Scientist: The target is a recombinase zinc beta ribbon domain-containing protein from Gordonia, possibly just one domain of it: MSVNATKCKTCGQPIRWWRSSVREGGWLCVDYSPDDAGTVKRVPTLDPATRKRVMYGRALTGTDLAAALADGELLFTLHSRTCHGKKAHSAEQ

The starting antibody Fv, numbered sequentially along each chain, is: VH: EVKLVESGGGLVQPGGSLSLSCAASGFTFSDYTMTWVRQPPGKALEWLALIRDEINEYTTEYSASVKGRFTISRDNSQSILYLQMNALRAEDSATYYCTRLSKSHQAMDYWGQGTTLTVSS VL: DIQMTQSPASLSVSVGETVTITCRATKNLNVRVAWYQQKQGRSPQLLVYAISKLADGVPSRFSGSGSGTQFSLRINSLQSEDFGNYYCQHNGARSGTFGGGTKLEIK

Folding the sequences together gives this model.
């Protein structure tokens, strides 16, 4: 596990911020680990100036999502769908 | 040629600890998710843990049966996978296999020969 | 939690017969279902991945199929080297649950 994983300010769970490969200037917040319910594809991009991998994300829907699932790709969940704040109410006890 | 070789199995008393190793060769180790699977004598295969590749920052997952007692780790400079096993019980007696997951479908495409752990008093 | 229920637990069949082994999941699965063969005294080997794709070097008498919650491995014209144990597996993003296995004995 990465020593310096970013944490959600609301629920404290580890998350990732990726630039959107579809929306210029946009950002995606995903849960840190891939999941079977995921819909976001990681898009590693080589920055030619630095020769380092830069992580983009692509939120998939429709036929693109179906194709990624059929190919067995590891996908990530949008954190807005899994944030503890929305799920923690039943565990107040 | 892809090759996985486990070692470190042996006889341990209940409550004891043991560390297994798996030497990997023939592929770029840090590019692959690695797993441990065990098989008690005469019984079914049981998935135990995985440790992910470099792009996933080597994150881990555990089965409920071993979470909190076992720790998977990797030394990417030496291409060695480890399993630290603590608080061992008789039901942990098994042959332990090191496996590599394929990149796209996460199938266990290569397996080691296994190393045997016996937990008895 | 996904459970994989494999059947039958054992079969005793003759060389040349066709057998089918099934695996049922407790929820709908995607394409990441695999089958493994374990010959007596040896490590498991991948036979089928992605439901129906044969691993390299696997004879064409093996085939996988299925969707949703039910998956099958079929062995046509069974050979003496096919005896042993067979396991299905869901290759999940966060786990890798195996079925309980099927022992295939050659008469």
């Amino acid at each position: 596990m990465s020593v310096n994983a970013t944490k959600c300010k609301t629920c404290g769970q580890p998350i990732r911020w990726w630039r959107s490969s579809v929306r210029e200037g946009g950002w995606l917040c995903v849960d840190y680990s891939p999941d079977d319910a995921g819909t976001v594809k990681r898009v590693p991009t080589l920055d030619p100036a630095t020769r380092k991998r830069v992580m983009y994300g692509r939120a998939l829907t429709g036929t693109d999502l179906a194709a990624a699932l059929a190919d067995g790709e590891l996908l990530f969940t949008l954190h807005s769908r899994t944030c503890h704040g929305k799920k923690a109410h039943s565990a107040e006890q | 040629e892809v090759k996985l070789v486990e070692s470190g199995g042996g006889l341990v008393q209940p409550g004891g600890s043991l560390s297994l190793s798996c030497a990997a060769s023939g592929f770029t180790f840090s590019d692959y998710t690695m797993t441990w699977v065990r098989q008690p004598p005469g019984k079914a295969l049981e998935w135990l843990a995985l440790i992910r590749d470099e792009i996933n920052e080597y994150t881990t997952e555990y089965s409920a049966s071993v979470k909190g007692r076992f720790t998977i780790s990797r030394d990417n400079s030496q291409s060695i996978l480890y399993l630290q096993m603590n608080a061992l019980r008789a039901e942990d007696s098994a042959t332990y296999y090191c496996t590599r997951l394929s990149k796209s479908h996460q199938a266990m495409d290569y397996w080691g020969q296994g190393t045997t752990l016996t937990v008895s008093s | 939690d996904i459970q994989m229920t494999q059947s039958p637990a054992s079969l005793s069949v003759s060389v040349g017969e066709t057998v089918t082994i099934t695996c049922r999941a407790t929820k709908n699965l995607n394409v990441r279902v695999a089958w493994y063969q374990q010959k007596q005294g040896r490590s498991p080997q991948l036979l089928v991945y992605a439901i129906s794709k044969l691993a390299d070097g696997v004879p064409s008498r093996f085939s996988g199929s299925g969707s949703g919650t039910q998956f099958s491995l079929r062995i046509n014209s069974l050979q003496s080297e096919d005896f042993g144990n067979y396991y299905c597996q869901h290759n999940g993003a966060r786990s890798g649950t195996f079925g309980g296995g099927t022992k295939l004995e050659i008469k």

Colleague: Every gain, loss or lack of change we discuss is computed rather than measured, as are the structures.

Scientist: The first round puts tyrosine in place of heavy-chain Gln106 and glycine in place of light-chain Arg94. What happens?

Colleague: Predicted affinity falls sharply. Tyrosine keeps glutamine's contact with target Leu74 and adds Gly72, but glycine gives up arginine's salt bridge to target Asp35. Losing that charge pair is a plausible cause, though the two substitutions aren't separated.

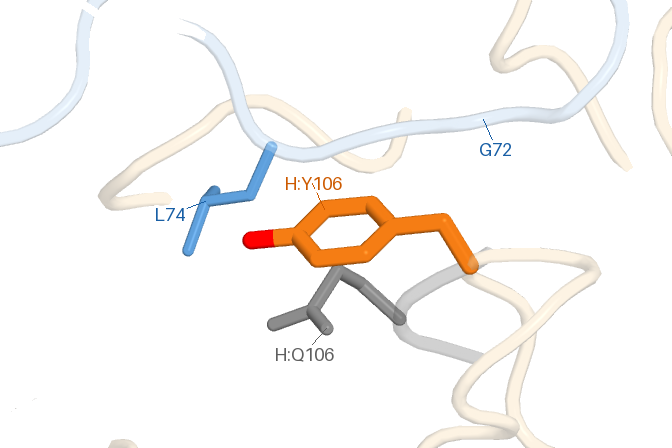
Tyrosine in place of heavy-chain Gln106 near target Gly72 and Leu74, with the old side chain gray, the new one orange and target residues blue. Dashes in these pictures mark polar contacts in a single prediction; the text follows the consensus of the predictions, so the two can differ.

Scientist: What about leucine in place of heavy-chain Thr59, in CDR-H2?

Colleague: Predicted affinity hardly moves, so threonine stays. Leucine still rests against target Tyr32 and also reaches Ser33, while heavy-chain Arg52 trades target Pro34 for Leu74. The rearrangement brings no apparent benefit.

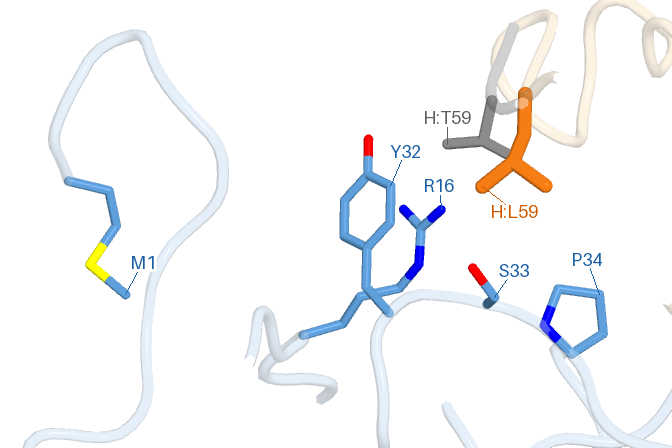
Leucine in place of heavy-chain Thr59, near target Tyr32, Ser33 and Pro34.

Scientist: And tyrosine in place of light-chain Ala93, in CDR-L3?

Colleague: That is predicted to weaken binding greatly. Alanine fits against target Asp35 and Asp36, and its backbone hydrogen-bonds to Asp36. The variant can't be placed reliably on the target, so crowding by the large ring is only an inference.

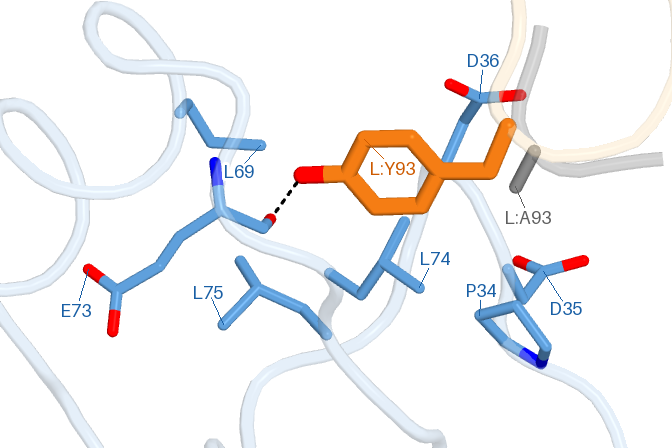
Tyrosine in place of light-chain Ala93, with target Pro34, Asp35, Asp36 and Leu74.

Scientist: How does phenylalanine in place of heavy-chain His105, in CDR-H3, fare?

Colleague: Predicted affinity rises, and this becomes the working design. Both rings lie against target Asp71 and Gly72, but only histidine hydrogen-bonds to the Asp71 backbone. That bond seems dispensable, perhaps because a nonpolar ring sheds water more easily on being buried.

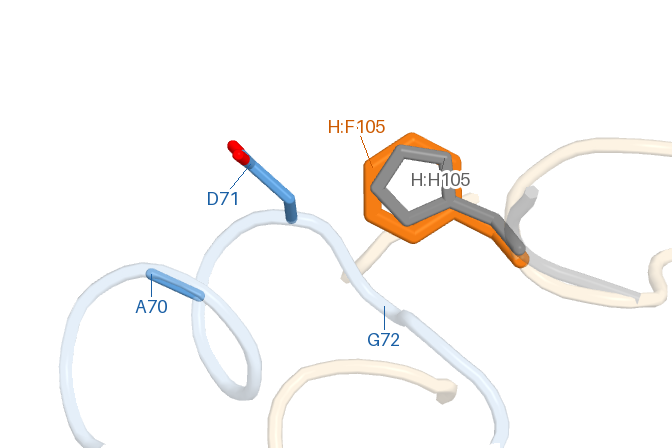
Phenylalanine in place of heavy-chain His105, near target Asp71 and Gly72.

Scientist: Next come proline in place of light-chain Ala93 and lysine in place of light-chain Arg94.

Colleague: Together they are predicted to weaken binding severely. Lysine retains the salt bridge to target Asp35, though not arginine's contact with Pro34. Proline touches target Pro34, Asp35 and Asp36 as alanine does, but it has no amide hydrogen to donate, and the backbone bond to Asp36 disappears. That may be the costlier loss.

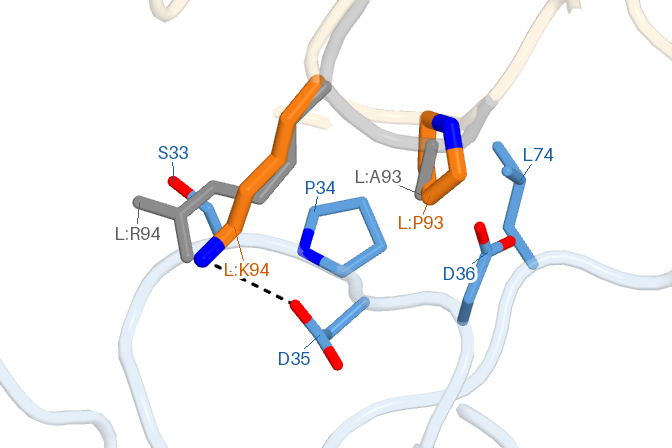
Proline in place of light-chain Ala93 and lysine in place of light-chain Arg94, near target Pro34, Asp35 and Asp36.

Scientist: What of aspartate in place of heavy-chain Glu57, with isoleucine in place of light-chain Asn30?

Colleague: The pair is predicted to strengthen binding, and both join the working design. In CDR-H2, the shorter acid preserves the salt bridge to target Arg16 and the hydrogen bond to Tyr32. In CDR-L1, isoleucine settles against target Leu69, which asparagine only grazes. Light-chain Arg94 also gains a hydrogen bond to the target Pro34 backbone. The new hydrophobic contact could help, but neither substitution can be credited alone.

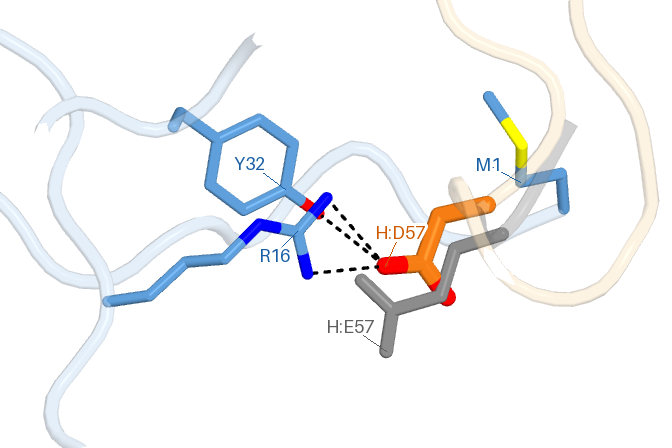
Aspartate in place of heavy-chain Glu57, near target Arg16 and Tyr32.

Scientist: Now take phenylalanine in place of heavy-chain Asn56 and serine in place of light-chain Ile30.

Colleague: Predicted affinity falls. Phenylalanine reaches target Pro34, Leu74 and Phe76 but forfeits asparagine's hydrogen bond to Arg42, and serine scarcely meets target Leu69. The ring's new contacts apparently don't offset those losses.

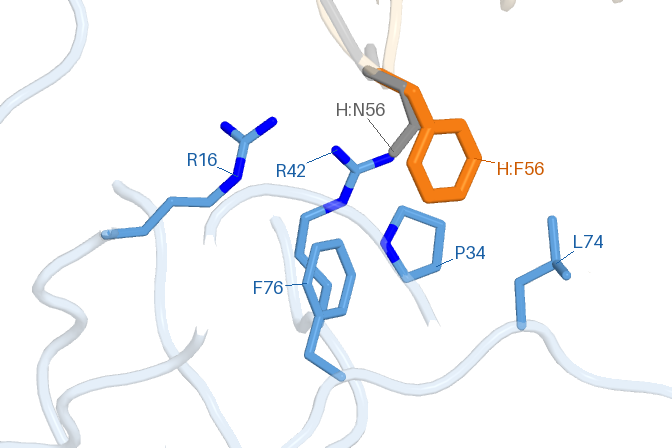
Phenylalanine in place of heavy-chain Asn56, near target Pro34, Arg42, Leu74 and Phe76.

Scientist: What follows from leucine in place of both heavy-chain Ile55 and Asp57?

Colleague: This round is predicted to weaken binding. Heavy-chain Leu55 still touches target Arg42 but loses the backbone hydrogen bond to it. Heavy-chain Leu57 sits against target Arg16 and Tyr32 with neither salt bridge nor hydrogen bond, probably leaving their polar groups less well satisfied.

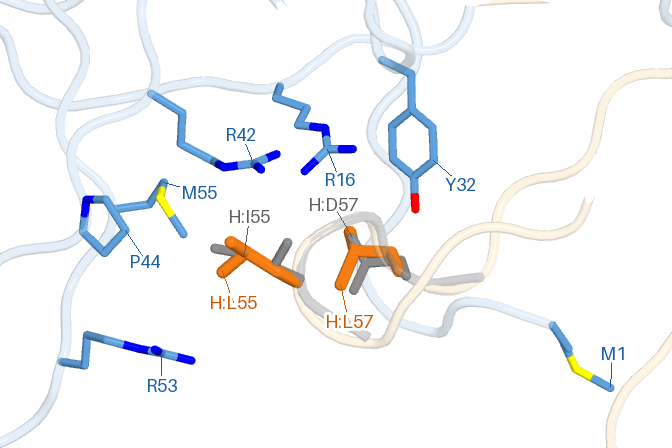
Leucine in place of heavy-chain Ile55 and Asp57, near target Arg16, Tyr32 and Arg42.

Scientist: And tyrosine in place of heavy-chain Asp57, with lysine in place of light-chain Arg94?

Colleague: Predicted affinity falls here too. Tyrosine leans on target Arg16, losing the acid's bonds to Arg16 and Tyr32. Lysine keeps the hydrogen bond to the target Pro34 backbone but touches Asp35 without a salt bridge. Either missing charge pair could matter.

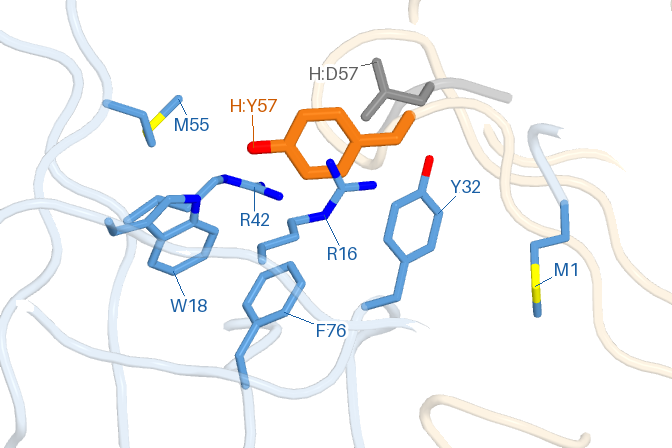
Tyrosine in place of heavy-chain Asp57, near target Arg16 and Tyr32.

Scientist: How about asparagine in place of both heavy-chain Phe105 and light-chain Ile30?

Colleague: Binding is predicted to weaken. Heavy-chain Asn105 only brushes target Asp71 and Gly72, where the ring lies snugly. Light-chain Asn30 still meets target Leu69, though a polar amide is presumably a poorer partner for leucine.

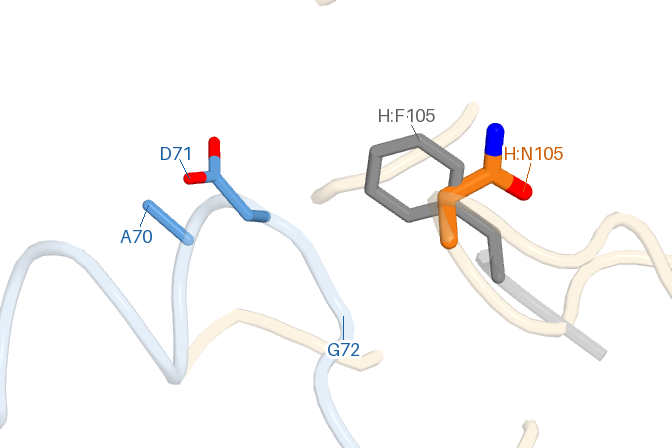
Asparagine in place of heavy-chain Phe105, near target Asp71 and Gly72.

Scientist: The next round has tyrosine in place of heavy-chain Phe105 and glycine in place of light-chain Ala93.

Colleague: Predicted affinity falls steeply. Tyrosine keeps the ring's contacts with target Asp71 and Gly72, whereas glycine loses the fit against target Asp35 and Asp36 and the backbone hydrogen bond. Farther off, heavy-chain Asp57 loses its bond to target Tyr32. Glycine's flexibility may unsettle CDR-L3, though tyrosine's effect isn't isolated.

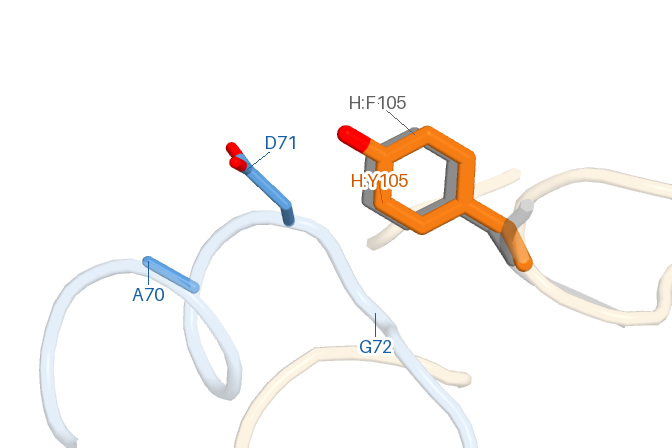
Tyrosine in place of heavy-chain Phe105, near target Ala70, Asp71 and Gly72.

Scientist: What about glutamate in place of heavy-chain Asp57 and serine in place of heavy-chain Phe105?

Colleague: They are predicted to weaken binding. Glutamate maintains the bonds to target Arg16 and Tyr32, but serine hardly reaches the surface the ring covers. Its CDR-H3 neighbors gain hydrogen bonds to the target Gly72 backbone, while light-chain Arg32 loses its salt bridge to target Asp36. Removing the ring seems the likelier cause.

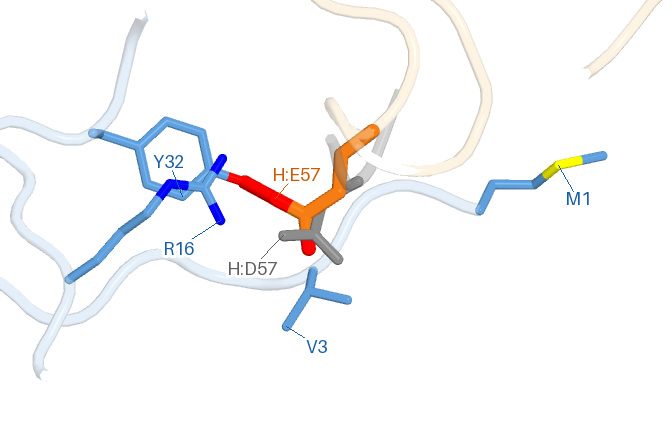
Glutamate in place of heavy-chain Asp57, near target Arg16 and Tyr32.

Scientist: And aspartate in place of heavy-chain Ile55, with valine in place of light-chain Ala93?

Colleague: Predicted affinity is about level, and neither is kept. Aspartate retains the backbone hydrogen bond to target Arg42 without isoleucine's packing. Valine preserves the backbone bond to target Asp36 and adds contacts with Pro34 and Leu74. Both may be tolerated, or their effects may cancel.

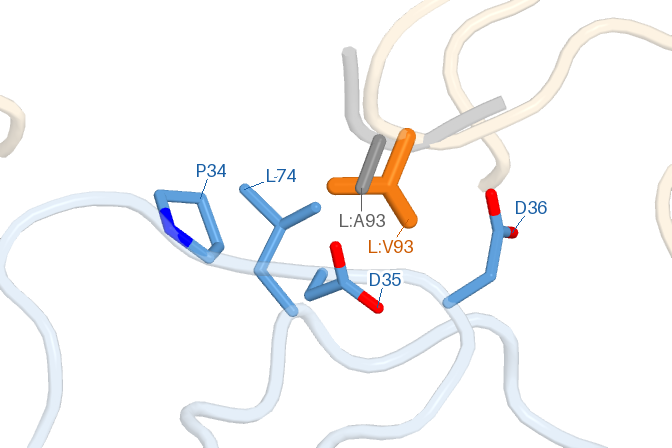
Valine in place of light-chain Ala93, near target Pro34, Asp35, Asp36 and Leu74.

Scientist: What does serine in place of heavy-chain Asp57 do alone?

Colleague: It leaves predicted affinity essentially unchanged, so aspartate stays. The salt bridge goes, but serine hydrogen-bonds to target Arg16 and Tyr32, and the heavy-chain Asn56 backbone also bonds to that arginine. This suggests hydrogen bonds can stand in for the charge.

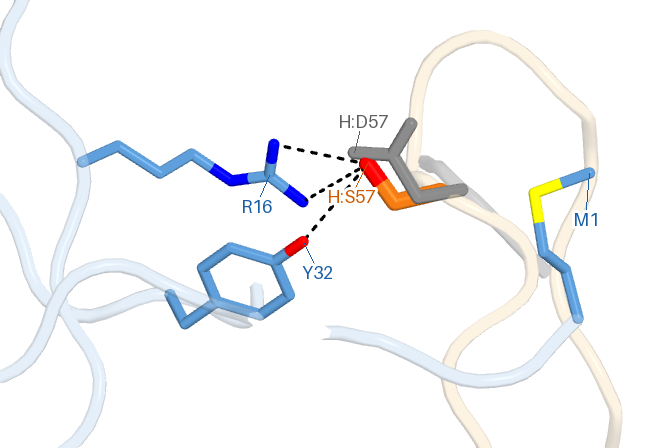
Serine in place of heavy-chain Asp57, near target Arg16 and Tyr32.

Scientist: And phenylalanine in place of heavy-chain Tyr58?

Colleague: Little change in binding is predicted, and tyrosine remains. Its contact with target Met1 lapses with phenylalanine, so that contact appears to contribute little.

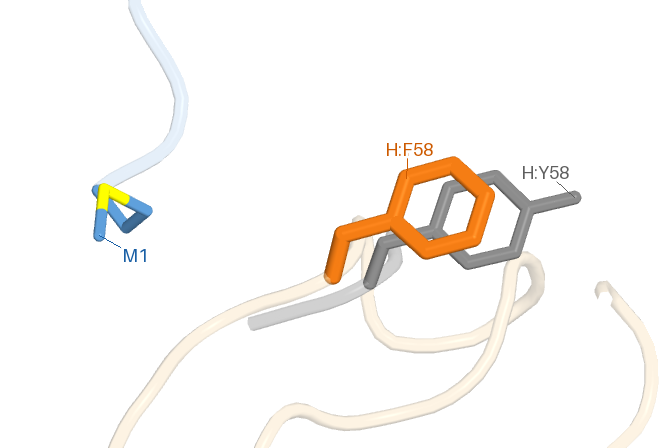
Phenylalanine in place of heavy-chain Tyr58, with target Met1.

Scientist: Now consider serine in place of heavy-chain Thr59 and lysine in place of light-chain Arg94.

Colleague: Predicted affinity rises, and both enter the working design. Serine touches target Tyr32 as threonine does. Lysine keeps the salt bridge to target Asp35 and lies against it, giving up the hydrogen bond to the Pro34 backbone, while light-chain Ala93 gains contact with that proline. These small shifts don't clearly explain the gain or assign it to either substitution.

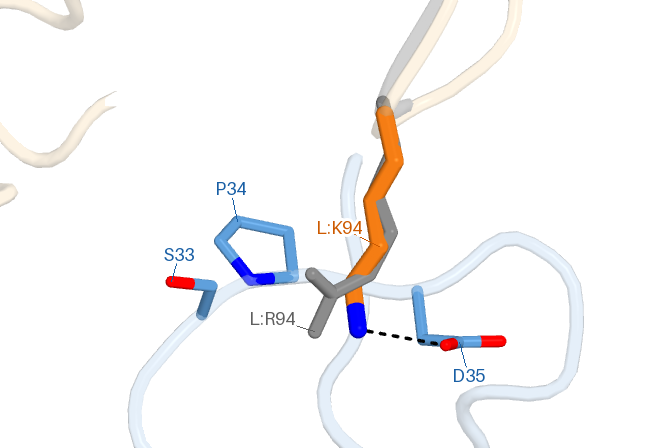
Lysine in place of light-chain Arg94, near target Ser33, Pro34 and Asp35.

Scientist: What about phenylalanine in place of heavy-chain Asp57 and arginine in place of light-chain Ala93?

Colleague: That is predicted to weaken binding drastically. No dependable bound arrangement emerges, so the new contacts are unknown. Phenylalanine can't reproduce aspartate's bonds to target Arg16 and Tyr32, and arginine may be too bulky beside target Asp35 and Asp36 despite its complementary charge.

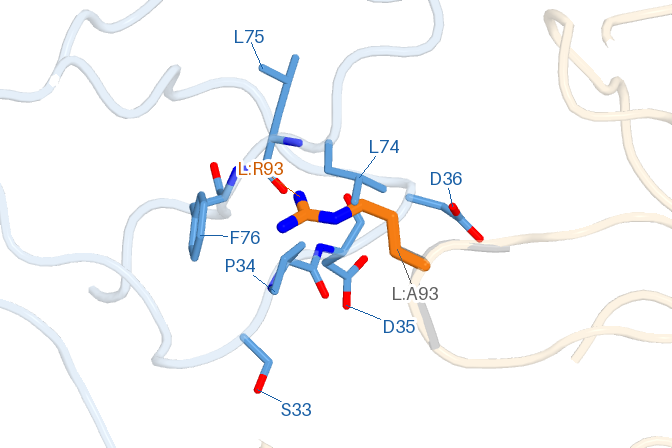
Arginine in place of light-chain Ala93, overlaid on the earlier design's pose, with target Pro34, Asp35 and Asp36.

Scientist: And aspartate in place of light-chain Gly92?

Colleague: Predicted affinity falls. Glycine only skims target Asp36, whereas aspartate brings a like charge close to it. Light-chain Ala93 loses its packing and backbone bond there, and light-chain Lys94 loses its salt bridge to target Asp35, consistent with repulsion displacing the loop.

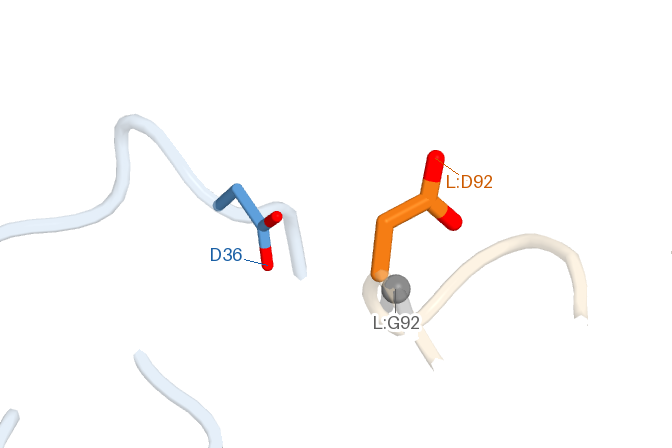
Aspartate in place of light-chain Gly92, near target Asp36.

Scientist: Which design comes out best overall?

Colleague: The one carrying heavy-chain Asp57, Ser59 and Phe105 with light-chain Ile30 and Lys94, whose predicted affinity is far above the start's: VH: EVKLVESGGGLVQPGGSLSLSCAASGFTFSDYTMTWVRQPPGKALEWLALIRDEINDYSTEYSASVKGRFTISRDNSQSILYLQMNALRAEDSATYYCTRLSKSFQAMDYWGQGTTLTVSS VL: DIQMTQSPASLSVSVGETVTITCRATKNLIVRVAWYQQKQGRSPQLLVYAISKLADGVPSRFSGSGSGTQFSLRINSLQSEDFGNYYCQHNGAKSGTFGGGTKLEIK

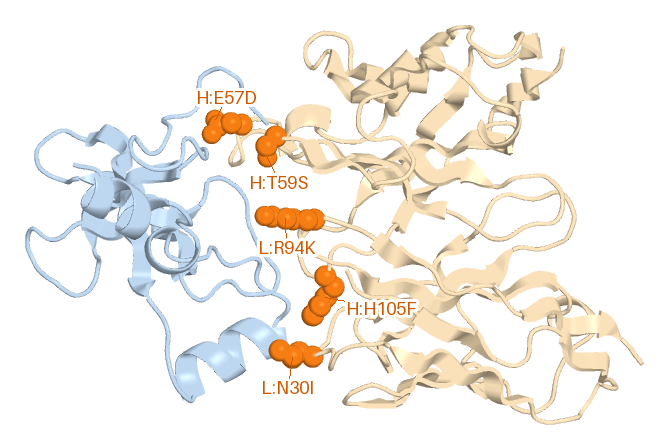
The whole final complex, with the target pale blue, the binder pale orange and side chains that differ from the start as orange spheres.

Scientist: So what does this target want from a binder?

Colleague: At target Asp35 and Asp36, the predictions favor positive partners, light-chain Lys94 and Arg32, and a compact residue at light-chain 93 whose backbone bonds to Asp36. Alanine serves, and valine appears tolerated.

They also favor phenylalanine at heavy-chain 105 against target Asp71 and Gly72, the only gain traced to a single substitution. Heavy-chain 57 suits an acid or serine that bonds to target Arg16 and Tyr32. Paired substitutions suggest, less firmly, a hydrophobic light-chain 30 against target Leu69, and keeping the hydrogen bonds from heavy-chain 55 and 56 to target Arg42.

The predictions disfavor a large side chain at light-chain 93 and an acid at light-chain 92. On paired evidence, they also argue against glycine or proline at light-chain 93, glycine at light-chain 94, nonpolar or aromatic residues at heavy-chain 57, and small polar ones at heavy-chain 105.